# A minibinder against a fibronectin type III domain-containing protein

The target is a fibronectin type III domain-containing protein from Bacteroidota, and the sequence used may be one domain of it. Its site comprises an exposed β-strand, neighbouring strands and adjoining loops.

Target sequence: MNVPGNNLGLSEVRVFGKGYGEKPSQVKGFDVNRQTDRRDVGFSWKPVKGAQGYNIRWGIAPDKLYQSWLLYEVDDHFMRNLDRDTKYYFTIEAFNENGISEKSEIVEVR

Starting sequence of the 90-residue binder: MKKLTVEFRRPKNDSFSDLEEVMRKADRFLRRFIFSVLKRRNYAKTIQMDVREEDDYVIITFTQDFKNISEEALKKIREKLLALLEEFLQ

This is the structural model for those sequences.
């Protein structure tokens, strides 16, 4: 096919993950809880097979999730310095080199 | 622990007029940054990102905490992040 010396396509395929498996499944059991100090929030979820990381997207409205906390090879998380009386909305996605899962249900934290 | 903060500003009159779209672009960029730069190193692997609008600009802020990193290595990572971000978000 291509003569020796032309392997550009193979490198690009490897970088973009084409043909190398499946993206992770949707995260389940996503739970978000204010701590005793209400400015602190803890997160937990069921680990997803094949995930290499997770992205917690959040904000002050369900349609304004303009903040991300990307976690690579970490499977729990803790946030500090949130406003104690503001409602926040959180969702989580799992990711690997092949793609990004559907987001979880949005969790409202009062 | 060392903290890297990068702020990137773009005029709203480009493809940066829809904050949700900007957020999705930035998320995909950060995933690629993680896999191309960070996965080969045992650095802190939590990246915080925020997208907001101020006047006629969209502001993207990245914050990352690093563990066991030298100042020299941190400077190189900052330069790489800025170069990739500029290229990716055009």
């Amino acid at each position: 096919m291509n003569v020796p010396g032309n392997n550009l396509g193979l490198s690009e395929v490897r970088v973009f993950g084409k043909g190398y498996g499946e993206k992770p499944s949707q995260v389940k059991g996503f739970d978000v809880n204010r701590q005793t100090d209400r400015r602190d929030v803890g997160f937990s979820w069921k680990p997803v097979k094949g995930a290499q990381g997770y992205n917690i997207r959040w904000g002050i409205a369900p349609d304004k999730l303009y903040q991300s906390w990307l976690l690579y090879e970490v499977d729990d998380h803790f946030m500090r310095n949130l406003d104690r009386d503001t409602k926040y909305y959180f969702t989580i996605e799992a990711f690997n080199e092949n793609g990004i899962s559907e987001k979880s249900e949005i969790v409202e934290v009062r | 622990m060392k903290k890297l903060t990068v702020e990137f500003r773009r005029p709203k009159n480009d493809s940066f007029s829809d904050l949700e779209e900007v957020m999705r672009k930035a998320d995909r960029f950060l995933r690629r940054f993680i896999f191309s730069v960070l996965k080969r190193r045992n650095y802190a692997k939590t990246i915080q990102m925020d997208v907001r609008e101020e006047d006629d600009y969209v502001i993207i802020t990245f914050t990352q905490d690093f563990k066991n990193i030298s100042e020299e290595a941190l400077k190189k990572i900052r330069e790489k992040l800025l170069a990739l971000l500029e290229e990716f978000l055009q």

Binder strand 2 pairs with the target backbone from Tyr66 to Tyr72, while binder helix 1 lies across the adjacent surface, from Arg57 to Phe95 and Glu97. All structures and binding outcomes here are computed, and none has been tested experimentally. Each variant is compared with the parent sequence, the best design up to that point. Edited residues always belong to the binder.

## The surface around Arg57 and Trp69

The first variant is Leu19Gln + Glu20Met. In helix 1, Leu19 rests against target Tyr66 and Glu20 forms a salt bridge with target Arg57. Predicted binding is far weaker, and no reliable arrangement of the complex emerges. Losing a hydrophobic contact, a charge pair or both could be responsible.

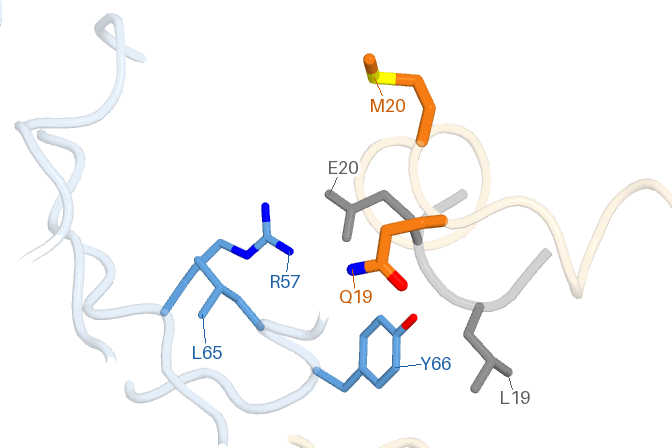
Leu19Gln + Glu20Met laid onto the parent pose near target Arg57, Leu65 and Tyr66, with old side chains gray, new ones orange and target residues blue. Each close-up shows one of several predicted models, with close polar atoms joined by dashes; only those that persist from model to model count as bonds in the text.

Arg24Leu + Gln48Lys changes a helix residue that grazes target Arg57 and a strand residue lying against target Trp69. The pair is predicted to impair binding. Both replacements keep those contacts, so the local changes explain little, although binder Lys39 loses its packing on target Tyr72 and its salt bridge with Glu97.

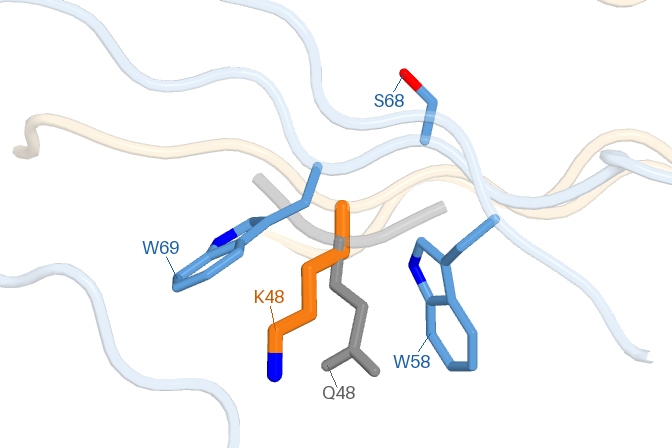
Gln48Lys beside target Trp58, Ser68 and Trp69.

Asp27Asn alters a helix residue that hydrogen-bonds to target Asn55 and Ser68 and pairs with Arg57. Predicted binding is stronger, and this variant becomes the parent sequence. Asn27 keeps the hydrogen bonds without the salt bridge, while binder Arg31 gains a hydrogen bond to the backbone of target Glu97. A neutral amide may be easier to bury here than a short carboxylate.

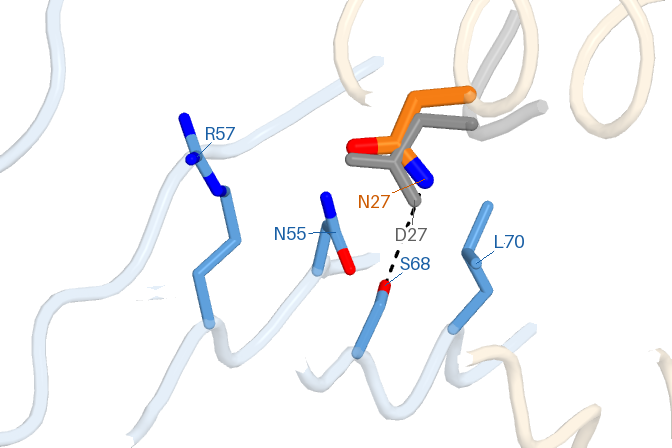
Asp27Asn among target Asn55, Arg57, Ser68 and Leu70.

## Helix 1 and the paired strand

In Phe35Lys + Lys45Pro, the original phenylalanine spans target Gln52, Tyr72, Phe95, Asn96 and Glu97, and the original lysine touches Val74 while bonding to Tyr72 through its backbone. Binding is predicted to weaken. Pro45 retains the backbone bond and packs against Tyr72, but Lys35 reaches only Tyr72, and binder Arg31 and Lys39 lose their polar links to the Asn96–Glu97 loop. The missing aromatic ring is a plausible cause, though the proline may contribute.

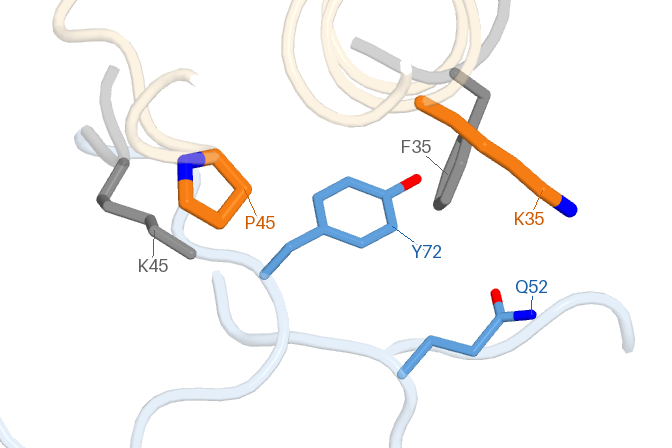
Phe35Lys + Lys45Pro near target Gln52 and Tyr72, with the old binder laid onto the new pose.

Leu19Glu + Ile47Phe replaces the leucine on target Tyr66 and a strand residue whose backbone pairs with target Leu70. These edits are predicted to impair binding severely, leaving the binder without a credible placement. An acid may suit the tyrosine poorly, or the new ring may crowd the paired strands.

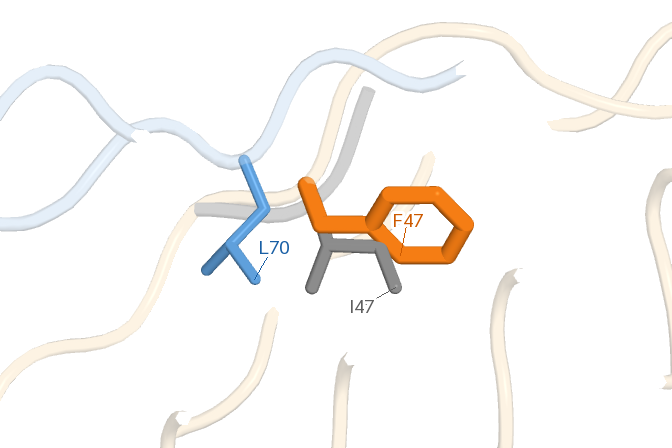
Ile47Phe beside target Leu70, with the variant laid onto the parent pose.

Leu19Glu + Arg31Glu again changes the contact with Tyr66. Arg31 lies against target Phe95, Gly99 and Ile100 and hydrogen-bonds to the backbone of Asn96 and Glu97. Predicted binding is much weaker, with no dependable model of the complex. Glutamate cannot donate arginine's hydrogen bonds and may be repelled by Glu97, but its effect cannot be separated from that at position 19.

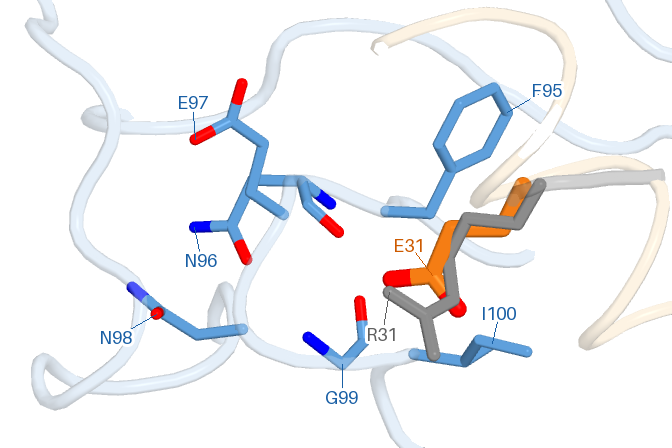
Arg31Glu laid onto the parent pose beside the target segment from Phe95 to Ile100.

Ala44Lys + Lys45Val changes a loop residue with no persistent target contact and the strand residue that meets target Tyr72 and Val74. The combination is predicted to improve binding and is carried forward. Lys44 reaches target Glu73, and Val45 packs against Tyr72 with the backbone bond intact. Binder Ile47 and Lys67 also gain contacts with target Leu70 and Val74, respectively. Valine's preference for β-strands and a positive charge near Glu73 could each help.

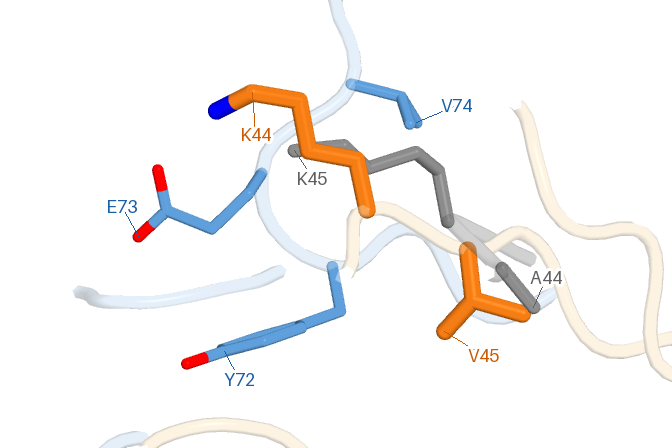
Ala44Lys + Lys45Val beside target Tyr72, Glu73 and Val74.

## The patch formed by Leu70, Tyr72 and Phe95

Glu20His + Phe35Met edits the salt-bridge partner of target Arg57 and the ring lying between Tyr72 and the Phe95 region. Weaker binding is predicted. His20 only brushes Arg57 and Tyr66, while Met35 keeps Gln52, Phe95 and Glu97 but misses Tyr72 and Asn96. Either the lost charge pair or the reduced coverage could account for this.

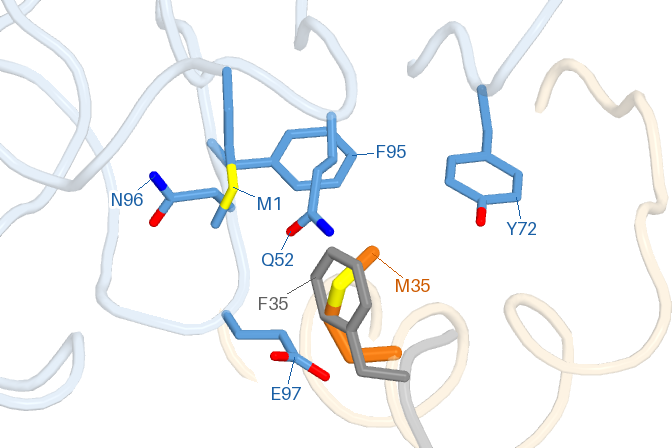
Phe35Met among target Met1, Gln52, Tyr72, Phe95, Asn96 and Glu97.

Ile34Asn + Val45Arg changes two neighbours of target Tyr72, of which Ile34 also contacts Leu70 and Phe95. Predicted binding falls sharply. The binder shifts, Asn34 touches only Tyr72, and binder Lys39 and Lys44 lose their links to target Glu97 and Glu73. Arg45 preserves valine's contacts, which suggests, without proving, that a polar residue on the hydrophobic patch is the larger problem.

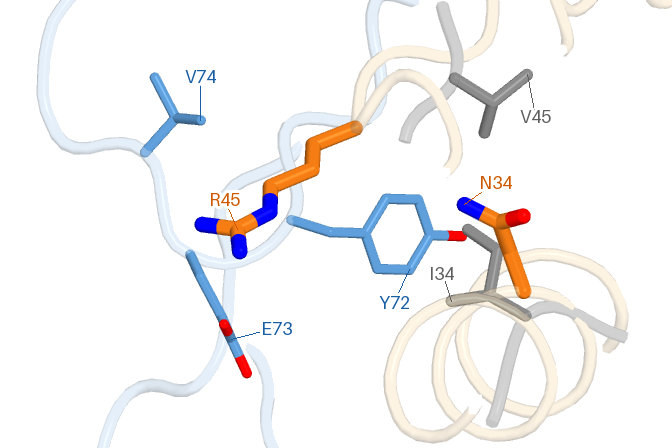
Ile34Asn + Val45Arg near target Tyr72, Glu73 and Val74, with the old binder laid onto the new pose.

Phe35Asn + Ile47Met replaces the broadly contacting ring and the isoleucine that now both pairs with and packs against target Leu70. The variant is predicted to impair binding greatly, and its position on the target is uncertain. Asparagine probably cannot cover the ring's surface, and flexible methionine may support the strand less well.

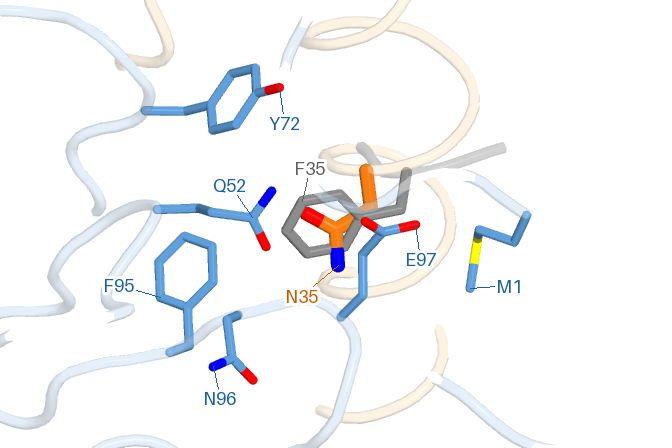
Phe35Asn laid onto the parent pose among target Met1, Gln52, Tyr72, Phe95, Asn96 and Glu97.

Val45Ile adds one carbon to the residue that packs against and bonds to target Tyr72. Predicted binding is essentially unchanged, and the parent sequence is retained. Ile45 makes the same contacts, with some reshuffling nearby, so either β-branched side chain appears to fit.

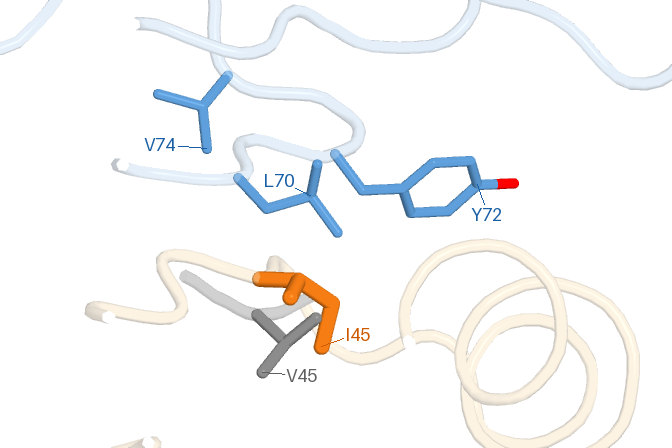
Val45Ile beside target Leu70, Tyr72 and Val74.

Ile47Trp enlarges the strand residue facing target Leu70. This edit is predicted to impair binding. The backbone bond survives, but side-chain packing on Leu70 disappears, as do the contacts of binder Ile34 with target Phe95 and binder Val45 with target Tyr72. The indole is probably too bulky to sit here without disturbing its neighbours.

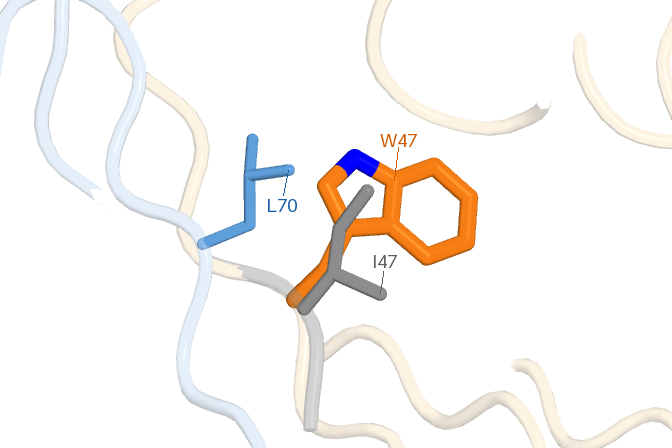
Ile47Trp beside target Leu70.

## The interface from Tyr66 to Glu97

Leu19Tyr + Lys39Gly alters both ends of helix 1, where Leu19 meets target Tyr66 and Lys39 forms a salt bridge with target Glu97. Predicted binding is far weaker, and modelling finds no convincing docked position. Glycine removes the charge pair and may loosen the helix, while tyrosine may fit poorly at the other end.

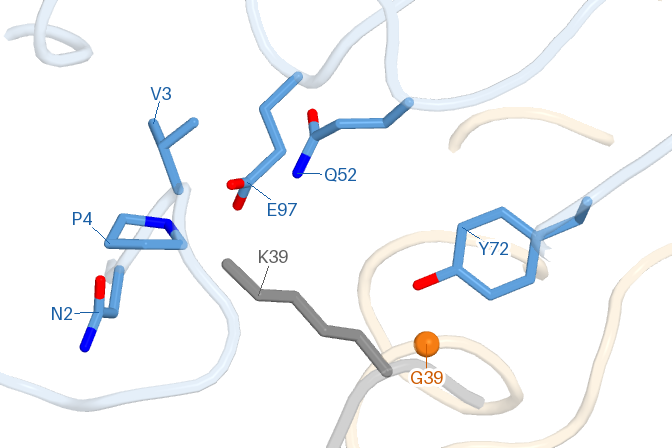
Lys39Gly laid onto the parent pose near target Asn2, Val3, Pro4, Gln52, Tyr72 and Glu97.

In Leu19Trp + Met49Gln, the leucine's contact with Tyr66 is changed along with a methionine that meets target Ser68 through both backbone and side chain. A large loss of binding is predicted. Trp19 still touches Tyr66, but Gln49 keeps only its backbone bond, the binder moves, and binder Val51 no longer pairs with Tyr66. Added bulk or lost hydrophobic packing may pry this end of the strand away.

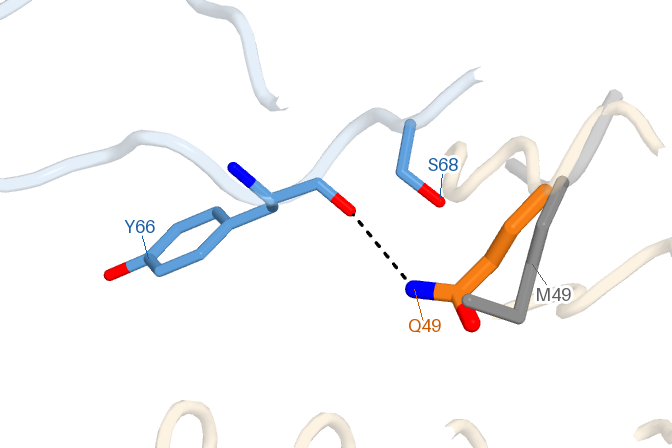
Met49Gln beside target Tyr66 and Ser68, with the old binder laid onto the new pose.

Ile34Ala + Ile47Val shortens the two isoleucines on target Leu70, the first of which also meets Tyr72 and Phe95. Predicted binding is weaker. Ala34 touches only Tyr72, and Val47 keeps only its backbone bond. Binder Leu38 gains a contact with Tyr72, but the smaller side chains probably leave the patch underfilled.

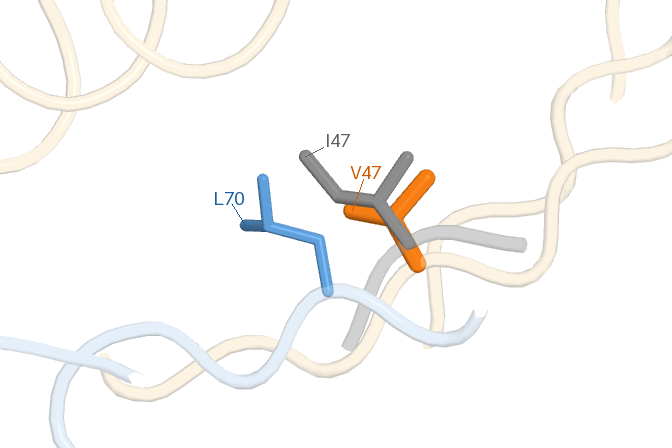
Ile47Val beside target Leu70.

Leu19Arg + Asn27Glu changes the leucine on target Tyr66 and an asparagine that, in the current parent, only grazes target Asn55 and Leu70. Together the edits are predicted to improve binding, and both are kept. Arg19 still packs against Tyr66. Glu27 hydrogen-bonds to Asn55 and forms a salt bridge with Arg57, despite lying near the like charge of target Glu93. Elsewhere, binder Thr46 and Lys67 gain contacts with target Asp76. Glutamate's extra length may place its charge better than the original aspartate did, and arginine may lie favorably along the tyrosine ring, but neither edit is tested alone.

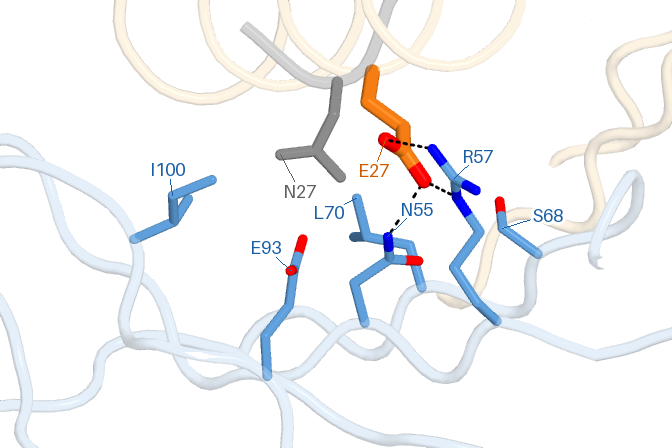
Asn27Glu among target Asn55, Arg57, Ser68, Leu70, Glu93 and Ile100.

## The complete interface

The best design overall carries Leu19Arg + Asp27Glu + Ala44Lys + Lys45Val relative to the start. Its predicted binding is far stronger, and its interface is modelled with confidence.

Final sequence: MKKLTVEFRRPKNDSFSDREEVMRKAERFLRRFIFSVLKRRNYKVTIQMDVREEDDYVIITFTQDFKNISEEALKKIREKLLALLEEFLQ

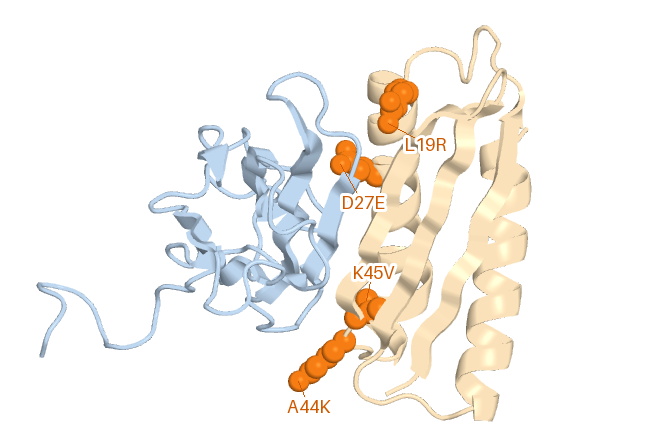
The whole final complex, with the target pale blue, the binder pale orange and side chains that differ from the start as orange spheres.

The predictions favor a binder strand that pairs through positions 45, 47, 49 and 51 with target Tyr72, Leu70, Ser68 and Tyr66. Valine or isoleucine suits position 45, and isoleucine is preferred at 47, where tryptophan is unfavorable. Binder Ile34 and Phe35 cover the region around target Leu70, Tyr72 and Phe95. Every variant that replaces either has weaker predicted binding, though always with a second edit, so smaller or polar residues there are best avoided.

Around this core, the favored design places Glu20 and Glu27 against target Arg57, Arg31 on Phe95 and Ile100, Lys39 against Glu97, and Lys44 beside Glu73. At position 27, neutral asparagine also does better than aspartate, so a salt bridge alone does not ensure stronger predicted binding. Position 19 accommodates leucine or arginine against target Tyr66. Glutamine, glutamate, tyrosine and tryptophan there all accompany large predicted losses and warrant caution, although none is tested in isolation.